A leucine in a loop near the target's N terminus lay against a tyrosine and two tryptophans of the starting nanobody, an aromatic cradle for a greasy side chain. The target was a Uma2 family endonuclease from Pseudonocardiaceae, possibly a single domain of it. Every structure and binding effect here was computed by a predictive model, not measured.

Target sequence: MTTARRLDGYTLDDWESLEPAEGHRVELVDGRFVVNAAPSVRRRRVADRLCRLLDDAVAPEGMEALTAVGVRIREGLAYIPDVVVATERVETTSVDVDTVALVAEVVSPSTKKTDRLEKPAAFAAAGVPACGTIVEQFFDEEYSRLRSGEGQAAGVRQVVSGVGRS

Starting nanobody: EVQLVESGGGLVQAGGSLRLSCVASGISISDNDLAWYRQPPGNERDWVATIFLEYKTYADSVKGRFTVSRDNAKNTLYLQMNSLEPEDTATYYCWDDENDIWGQGTLVTVSS

This is the structural model for those sequences.
């Protein structure tokens, strides 16, 4: 993990001005750029599937689920969650946290518990109604049920909020 | 010993261009995050640009006019300054974030 610092801290505008690069994901944490590797194919597949289920569930309410949209939380803080449900159509690469109804992070079984809680806690503190993590293994187990159409929007939201396996 | 030495400053007319260099020794610039700062006369140091990995970021006041780059073989950081304005007059410094080391600076004066 690589970080870059500025004496006065980087701003949200600085972060949004970065050109995209293959193989890396850059987030803004306490005014520092934090560079992480792009997610694995398995993580991306889970995020894509979850996003489709959420989008189908929330579209009647005029909302949209998207993958890898940046979220501006506050000055000096922006994350790129695996899945975001926005309360309106998204036309940009990032959105204000005020327009976010749900965030989900996809984690592997080896991810430390503290790492799995940090981002959801930040979104919850910013007022996002539904925040959580999904472990790749447990999502695969639930996917068949959710895809069959037996679940309601609330059921999908419960899985994302971590109530399904915690 | 880690050292950073800036050069390339001078007097230039508004609308002109300059290229600053910062030669590093004692560190590898490919492994370090490096930044340009400037201190206008009578003012505090202001951030100008940073390069880290393949990313480059700039202060609003210089976006579109300045370009930061590096040459790992020469262990040198560059700042290409185009369309210079009198407000760009300052002493320019390179800064190594990890070691908190500054160069001695190079003066740029932009005349109207």

Numbering is sequential along each chain, not an antibody scheme. The leucine was target Leu7, held by binder Tyr37, Trp95 and Trp102. The nanobody's CDR2 loop covered a largely hydrophobic patch including target Leu18, Ala21, Val26, Phe33 and Val35. Each variant was built on the current lead, initially this starting design, and compared with it.

The first variant changed binder Asp33 to Tyr and Asp97 to Phe. Asp33, in CDR1, had rested on target Ala4, while Asp97, in CDR3, hydrogen-bonded to the backbone of target Arg5. Predicted affinity decreased sharply. No reliable binding pose emerged, perhaps because the rings were too bulky or because phenylalanine cannot make that hydrogen bond.

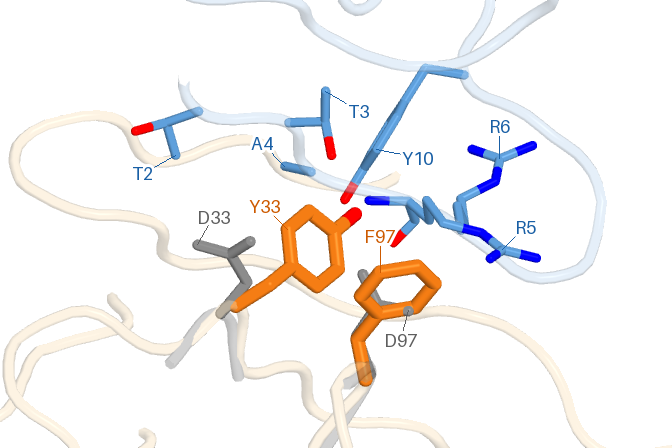
Asp33 to Tyr and Asp97 to Phe, overlaid on the earlier pose near target Ala4 and Arg5, with old side chains gray, new ones orange and target residues blue. Only one of the repeated predictions is pictured each time, with dashes for its possible hydrogen bonds; some don't hold up in repeat predictions, and the text doesn't count them.

Next came binder Asp33 to Gly, Glu54 to Lys and Thr57 to Arg. In CDR2, Glu54 had touched target Ala21 and hydrogen-bonded to His24, while Thr57 only grazed the target. The modelled interaction got weaker, and the nanobody's placement became uncertain. Lysine cannot accept a hydrogen bond as glutamate does, which may have contributed.

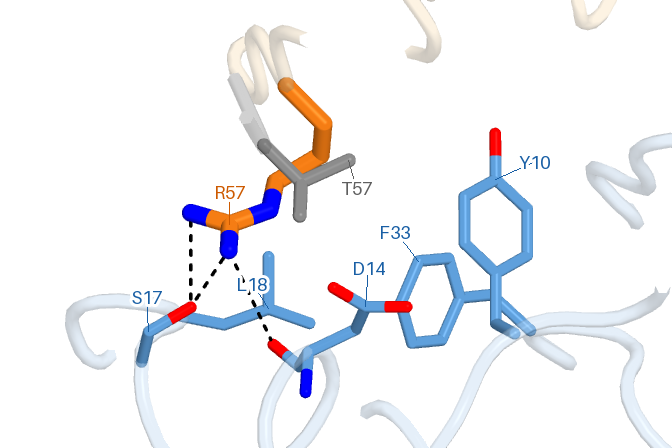
Thr57 to Arg beside target Tyr10, Asp14 and Leu18.

Another variant stayed within CDR2: Phe52 to Leu, Lys56 to Thr and Thr57 to Val. Phe52 had contacted target Ala4, Leu18, Phe33 and Val35, and the other two made only glancing contact. The modelled interface improved greatly, making this the current lead. Leu52 kept all those partners except Leu18, Thr56 still only brushed target Leu18, and Val57 settled against target Asp14 in a helix. Leucine may fit the patch more easily than a rigid ring, and valine replaces a hydroxyl with a methyl that is easier to bury, but no substitution was tested alone.

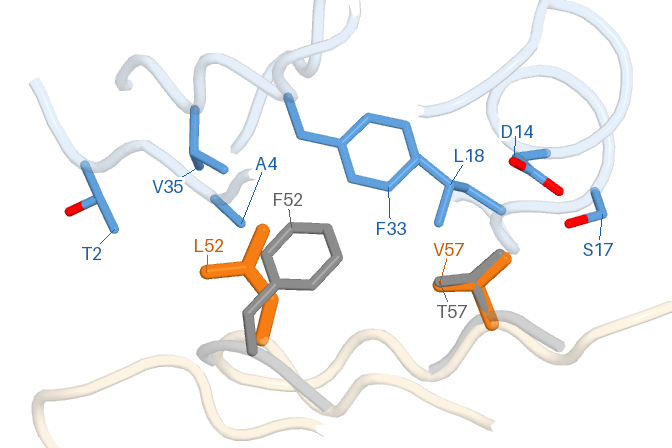
Phe52 to Leu and Thr57 to Val among target Ala4, Asp14, Phe33 and Val35.

On that background, binder Leu52 went to Ile, Val57 to Leu and Asp100 to Gln. The first two held the contacts just described, and Asp100, in CDR3, skimmed target Arg5. The combination was predicted to destabilize the complex severely. Ile52 retained only target Val35, Leu57 traded Asp14 for Leu18 and Phe33, and Gln100 had no lasting contact. Binder Trp47 also lost target Asp14, and binder Glu54 and Tyr55 lost His24, suggesting that the new shapes disturbed the whole loop's seating.

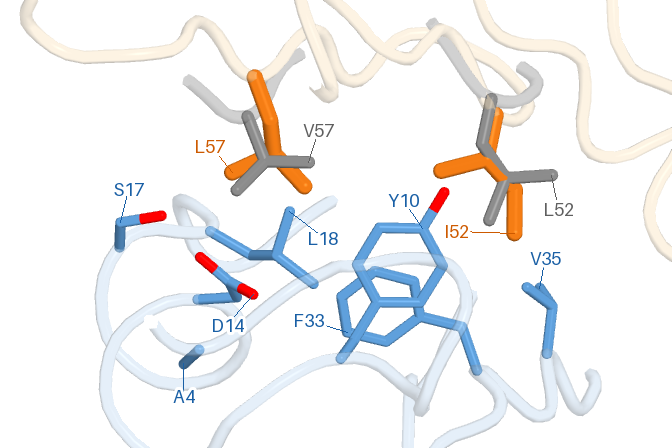
Leu52 to Ile and Val57 to Leu near target Leu18, Phe33 and Val35.

Binder Tyr55 to Leu was then paired with Asp97 to Leu. Tyr55 had nestled among target Leu18, Ala21, His24 and Val26, and Asp97 was hydrogen-bonded to Arg5. The modelled interface deteriorated badly, leaving no trustworthy pose. Leucine offers neither the ring's broad face nor the carboxylate's polarity, and either loss could have mattered.

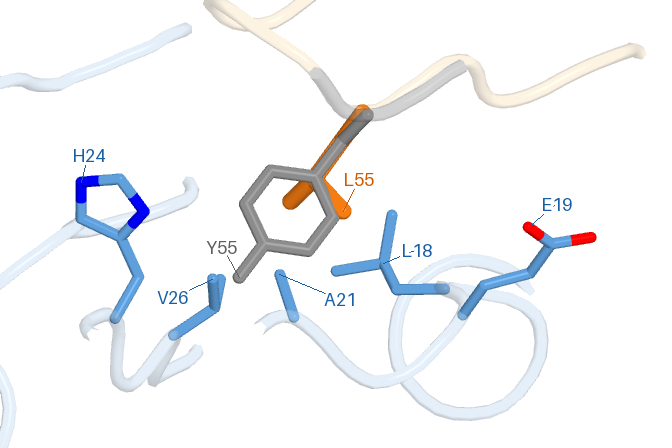
Tyr55 to Leu, overlaid on the earlier pose by target Leu18, His24 and Val26.

The next substitutions were binder Glu54 to His and Trp95 to Glu. Glu54 had bonded to target His24, and Trp95, in CDR3, lay against Arg5 and Leu7. A large decrease in predicted affinity followed. The binding geometry was unresolved, but putting a charge in the aromatic cradle was plausibly costly.

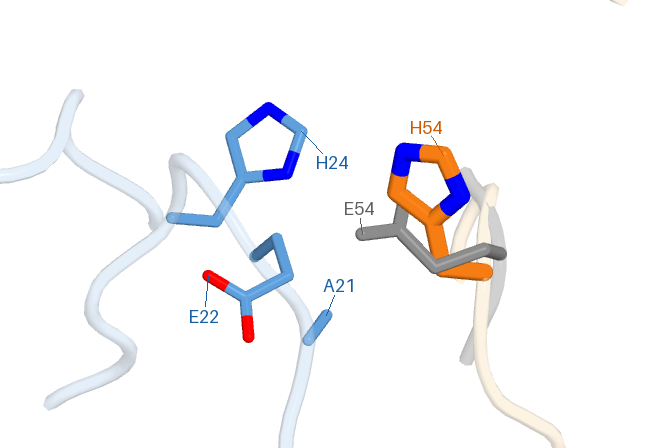
Glu54 to His, overlaid on the earlier pose near target Ala21 and His24.

Binder Ser28 to Thr came with Leu52 to Asn. Ser28, in CDR1, had no consistent partner, whereas Leu52 touched target Ala4, Phe33 and Val35. The modelled interaction became far weaker, with no dependable pose. Asparagine is close to leucine in size, so its polarity against these nonpolar strand residues was the likelier problem.

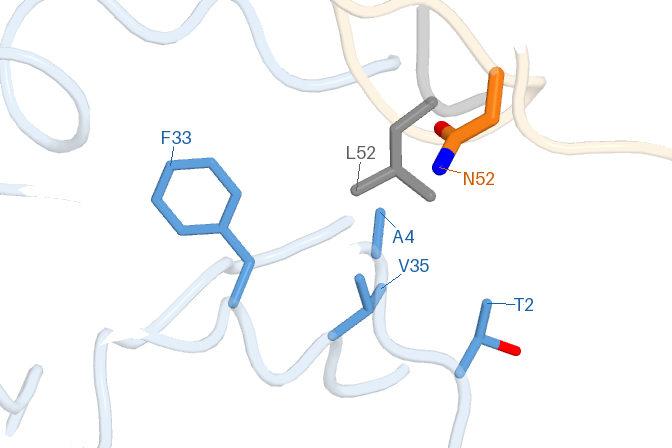
Leu52 to Asn facing target Ala4, Phe33 and Val35.

Three binder acids changed together: Asp33 to Met, Glu54 to Tyr and Asp100 to Glu. Asp33 had met target Ala4, Glu54 had met Ala21 and His24, and Asp100 hardly reached Arg5. Predicted affinity fell steeply. The nanobody could not be placed with confidence, possibly because the larger side chains crowded the interface.

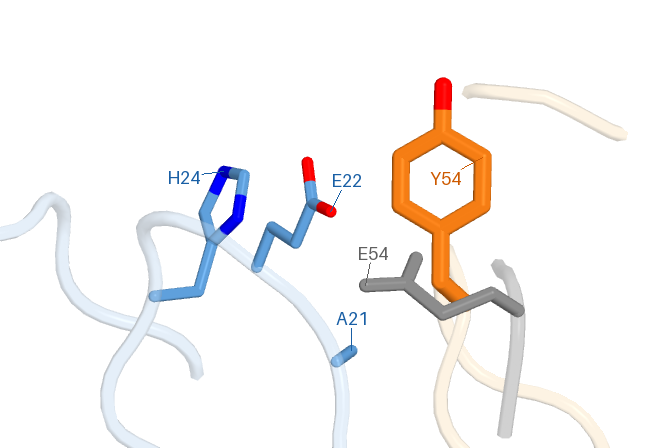
Glu54 to Tyr beside target Ala21, Glu22 and His24.

Binder Tyr55 to Val and Asp97 to Phe replaced the ring beside target Val26 and the carboxylate at target Arg5. This pair was predicted to destabilize the complex greatly. No credible pose remained. Valine was probably too short to span the tyrosine's site, and phenylalanine lacked the acid's hydrogen-bonding oxygens.

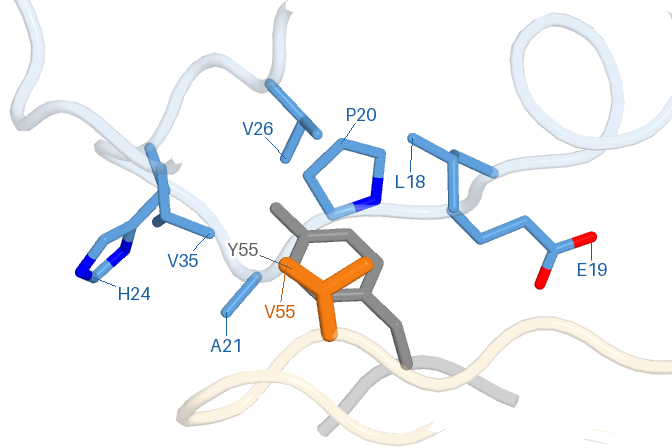
Tyr55 to Val among target Leu18, Ala21, His24 and Val26.

Another combination took binder Ser28 to Thr, Glu54 to Gly and Val57 to Leu. Ser28 had no regular contact, Glu54 had bonded to target His24, and Val57 leaned on Asp14. The modelled interface deteriorated sharply, and its arrangement was uncertain. Glycine removes the side chain and may have loosened CDR2, though the larger Leu57 could also have been responsible.

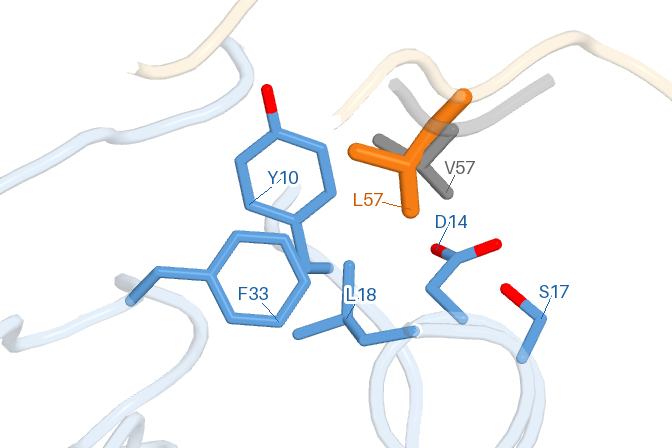
Val57 to Leu near target Asp14, Leu18 and Phe33.

Within CDR1, Ser28 to Thr was combined with Asp33 to Ser. Of the old residues, only Asp33 had steadily touched the target, at Ala4. Predicted affinity increased, and this variant became the current lead. Thr28 still had no steady partner, Ser33 kept Ala4, and binder Asp97 now reached Ala4 too. A small, neutral serine may sit more comfortably beside both that alanine and the acidic Asp97, although its effect was not isolated.

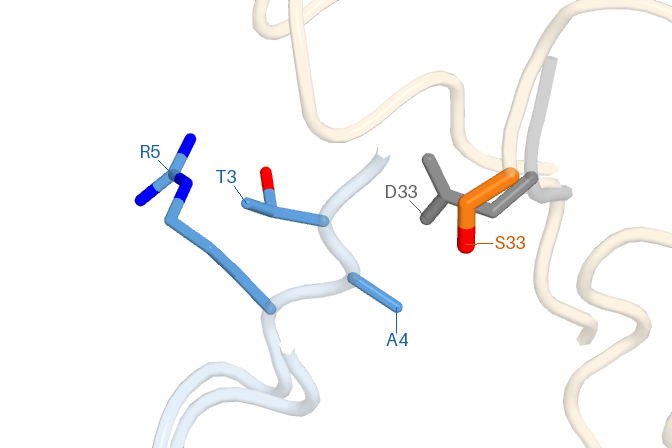
Asp33 to Ser alongside target Thr3, Ala4 and Arg5.

From there, binder Leu52 went to Tyr and Asp97 to Trp. Leu52 had been touching target Thr2, Ala4, Phe33 and Val35, with Asp97 against Ala4 and Arg5. The modelled interaction got much weaker. No clear pose formed, perhaps because large rings could not fit so near the target's N-terminal strand.

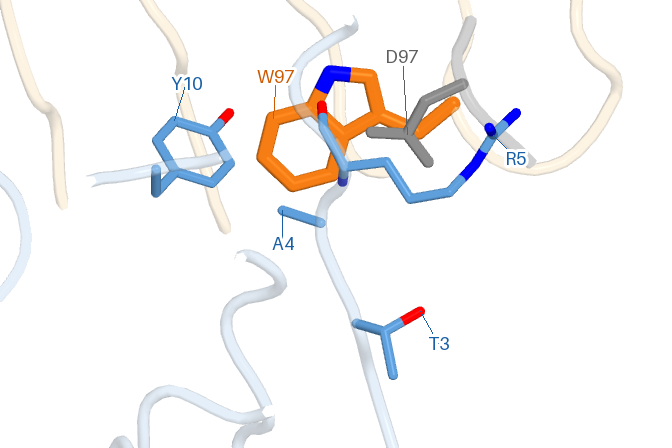
Asp97 to Trp, overlaid on the earlier pose by target Ala4 and Arg5.

A CDR2 variant changed Thr50 to Phe, Leu53 to Asn and Tyr55 to Arg. Thr50 had hydrogen-bonded to target Tyr10, Leu53 had touched His24 and Val35, and Tyr55 lay between Leu18 and Val26. Predicted affinity dropped heavily, and the placement was unreliable. Removing a hydrogen bond while making hydrophobic contacts more polar probably compounded the damage.

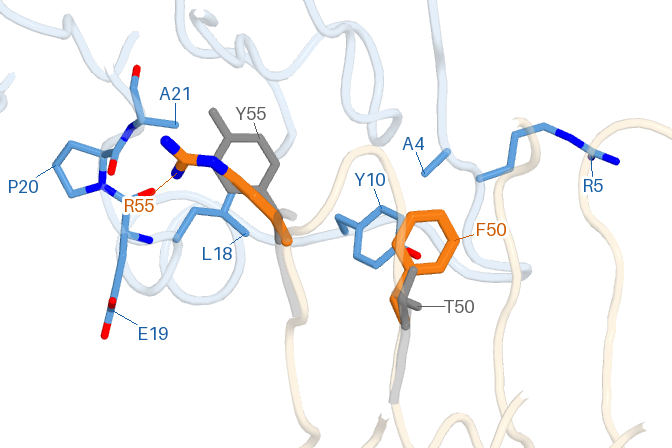
Thr50 to Phe and Tyr55 to Arg, overlaid on the earlier pose near target Tyr10, Leu18 and Ala21.

Binder Ser33 to Asp and Leu52 to Ile altered neighbors of target Ala4, with Leu52 also reaching Thr2, Phe33 and Val35. The modelled interface deteriorated greatly. Asp33 kept Ala4 and Ile52 lost only Phe33, while binder Val57 gained Phe33 and Tyr55 gained a hydrogen bond to target His24's backbone. These contacts hardly explain so large a drop. Both Ile52 variants lost that residue's contact with Phe33, however, hinting that branching close to the backbone fits poorly here.

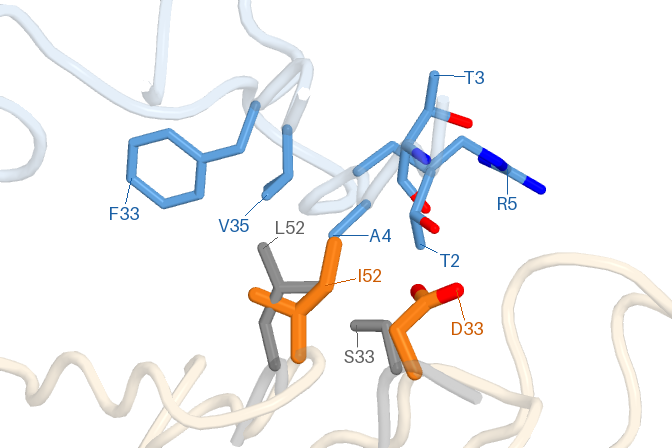
Ser33 to Asp and Leu52 to Ile near target Ala4, Phe33 and Val35.

Binder Tyr55 to Trp and Asp97 to Val enlarged the ring beside target Leu18 and His24 and removed the carboxylate bonded to Arg5. The pair was predicted to destabilize the complex strongly. With no convincing pose, crowding and lost hydrogen bonding both remained possible causes.

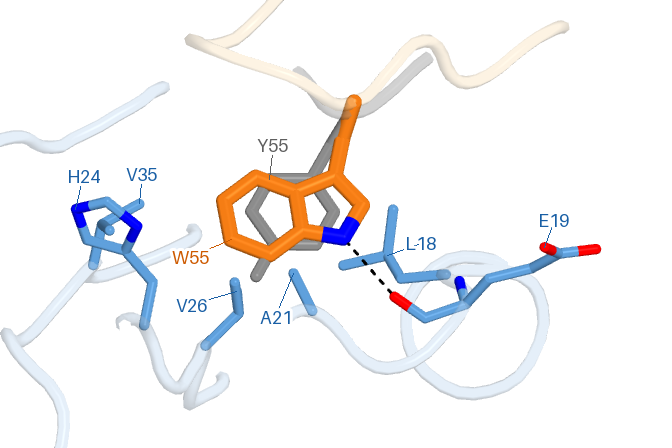
Tyr55 to Trp among target Leu18, Ala21, His24 and Val26.

The best design overall carried Ser28 to Thr, Asp33 to Ser, Phe52 to Leu, Lys56 to Thr and Thr57 to Val. Its modelled interaction was far stronger than the starting nanobody's, and its interface was predicted with confidence.

Final nanobody: EVQLVESGGGLVQAGGSLRLSCVASGITISDNSLAWYRQPPGNERDWVATILLEYTVYADSVKGRFTVSRDNAKNTLYLQMNSLEPEDTATYYCWDDENDIWGQGTLVTVSS

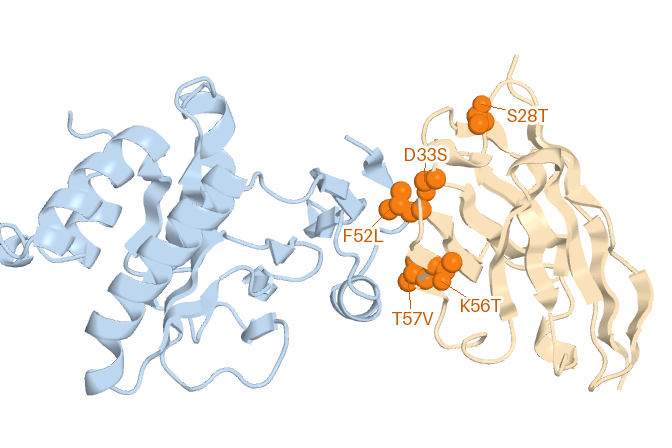
The whole final complex, with the target pale blue, the binder pale orange and the substituted side chains as orange spheres.

Against this target, the predictions favored a binder that kept Tyr37, Trp95 and Trp102 around target Leu7, with Trp47 and the hydrogen-bonding Thr50 at target Tyr10. In CDR2, they favored the modest hydrophobic side chains of Leu52, Leu53 and Val57, the ring of Tyr55, and Glu54 bonded to target His24. Near target Ala4 and Arg5, they favored a small, neutral Ser33 and the carboxylate of Asp97.

Because substitutions always came in groups, the warnings are inferences. Every variant that replaced binder Glu54, Tyr55 or Asp97 had lower predicted affinity. So did those with isoleucine, asparagine or tyrosine at position 52, a bulky residue at 33, or something larger than valine at 57.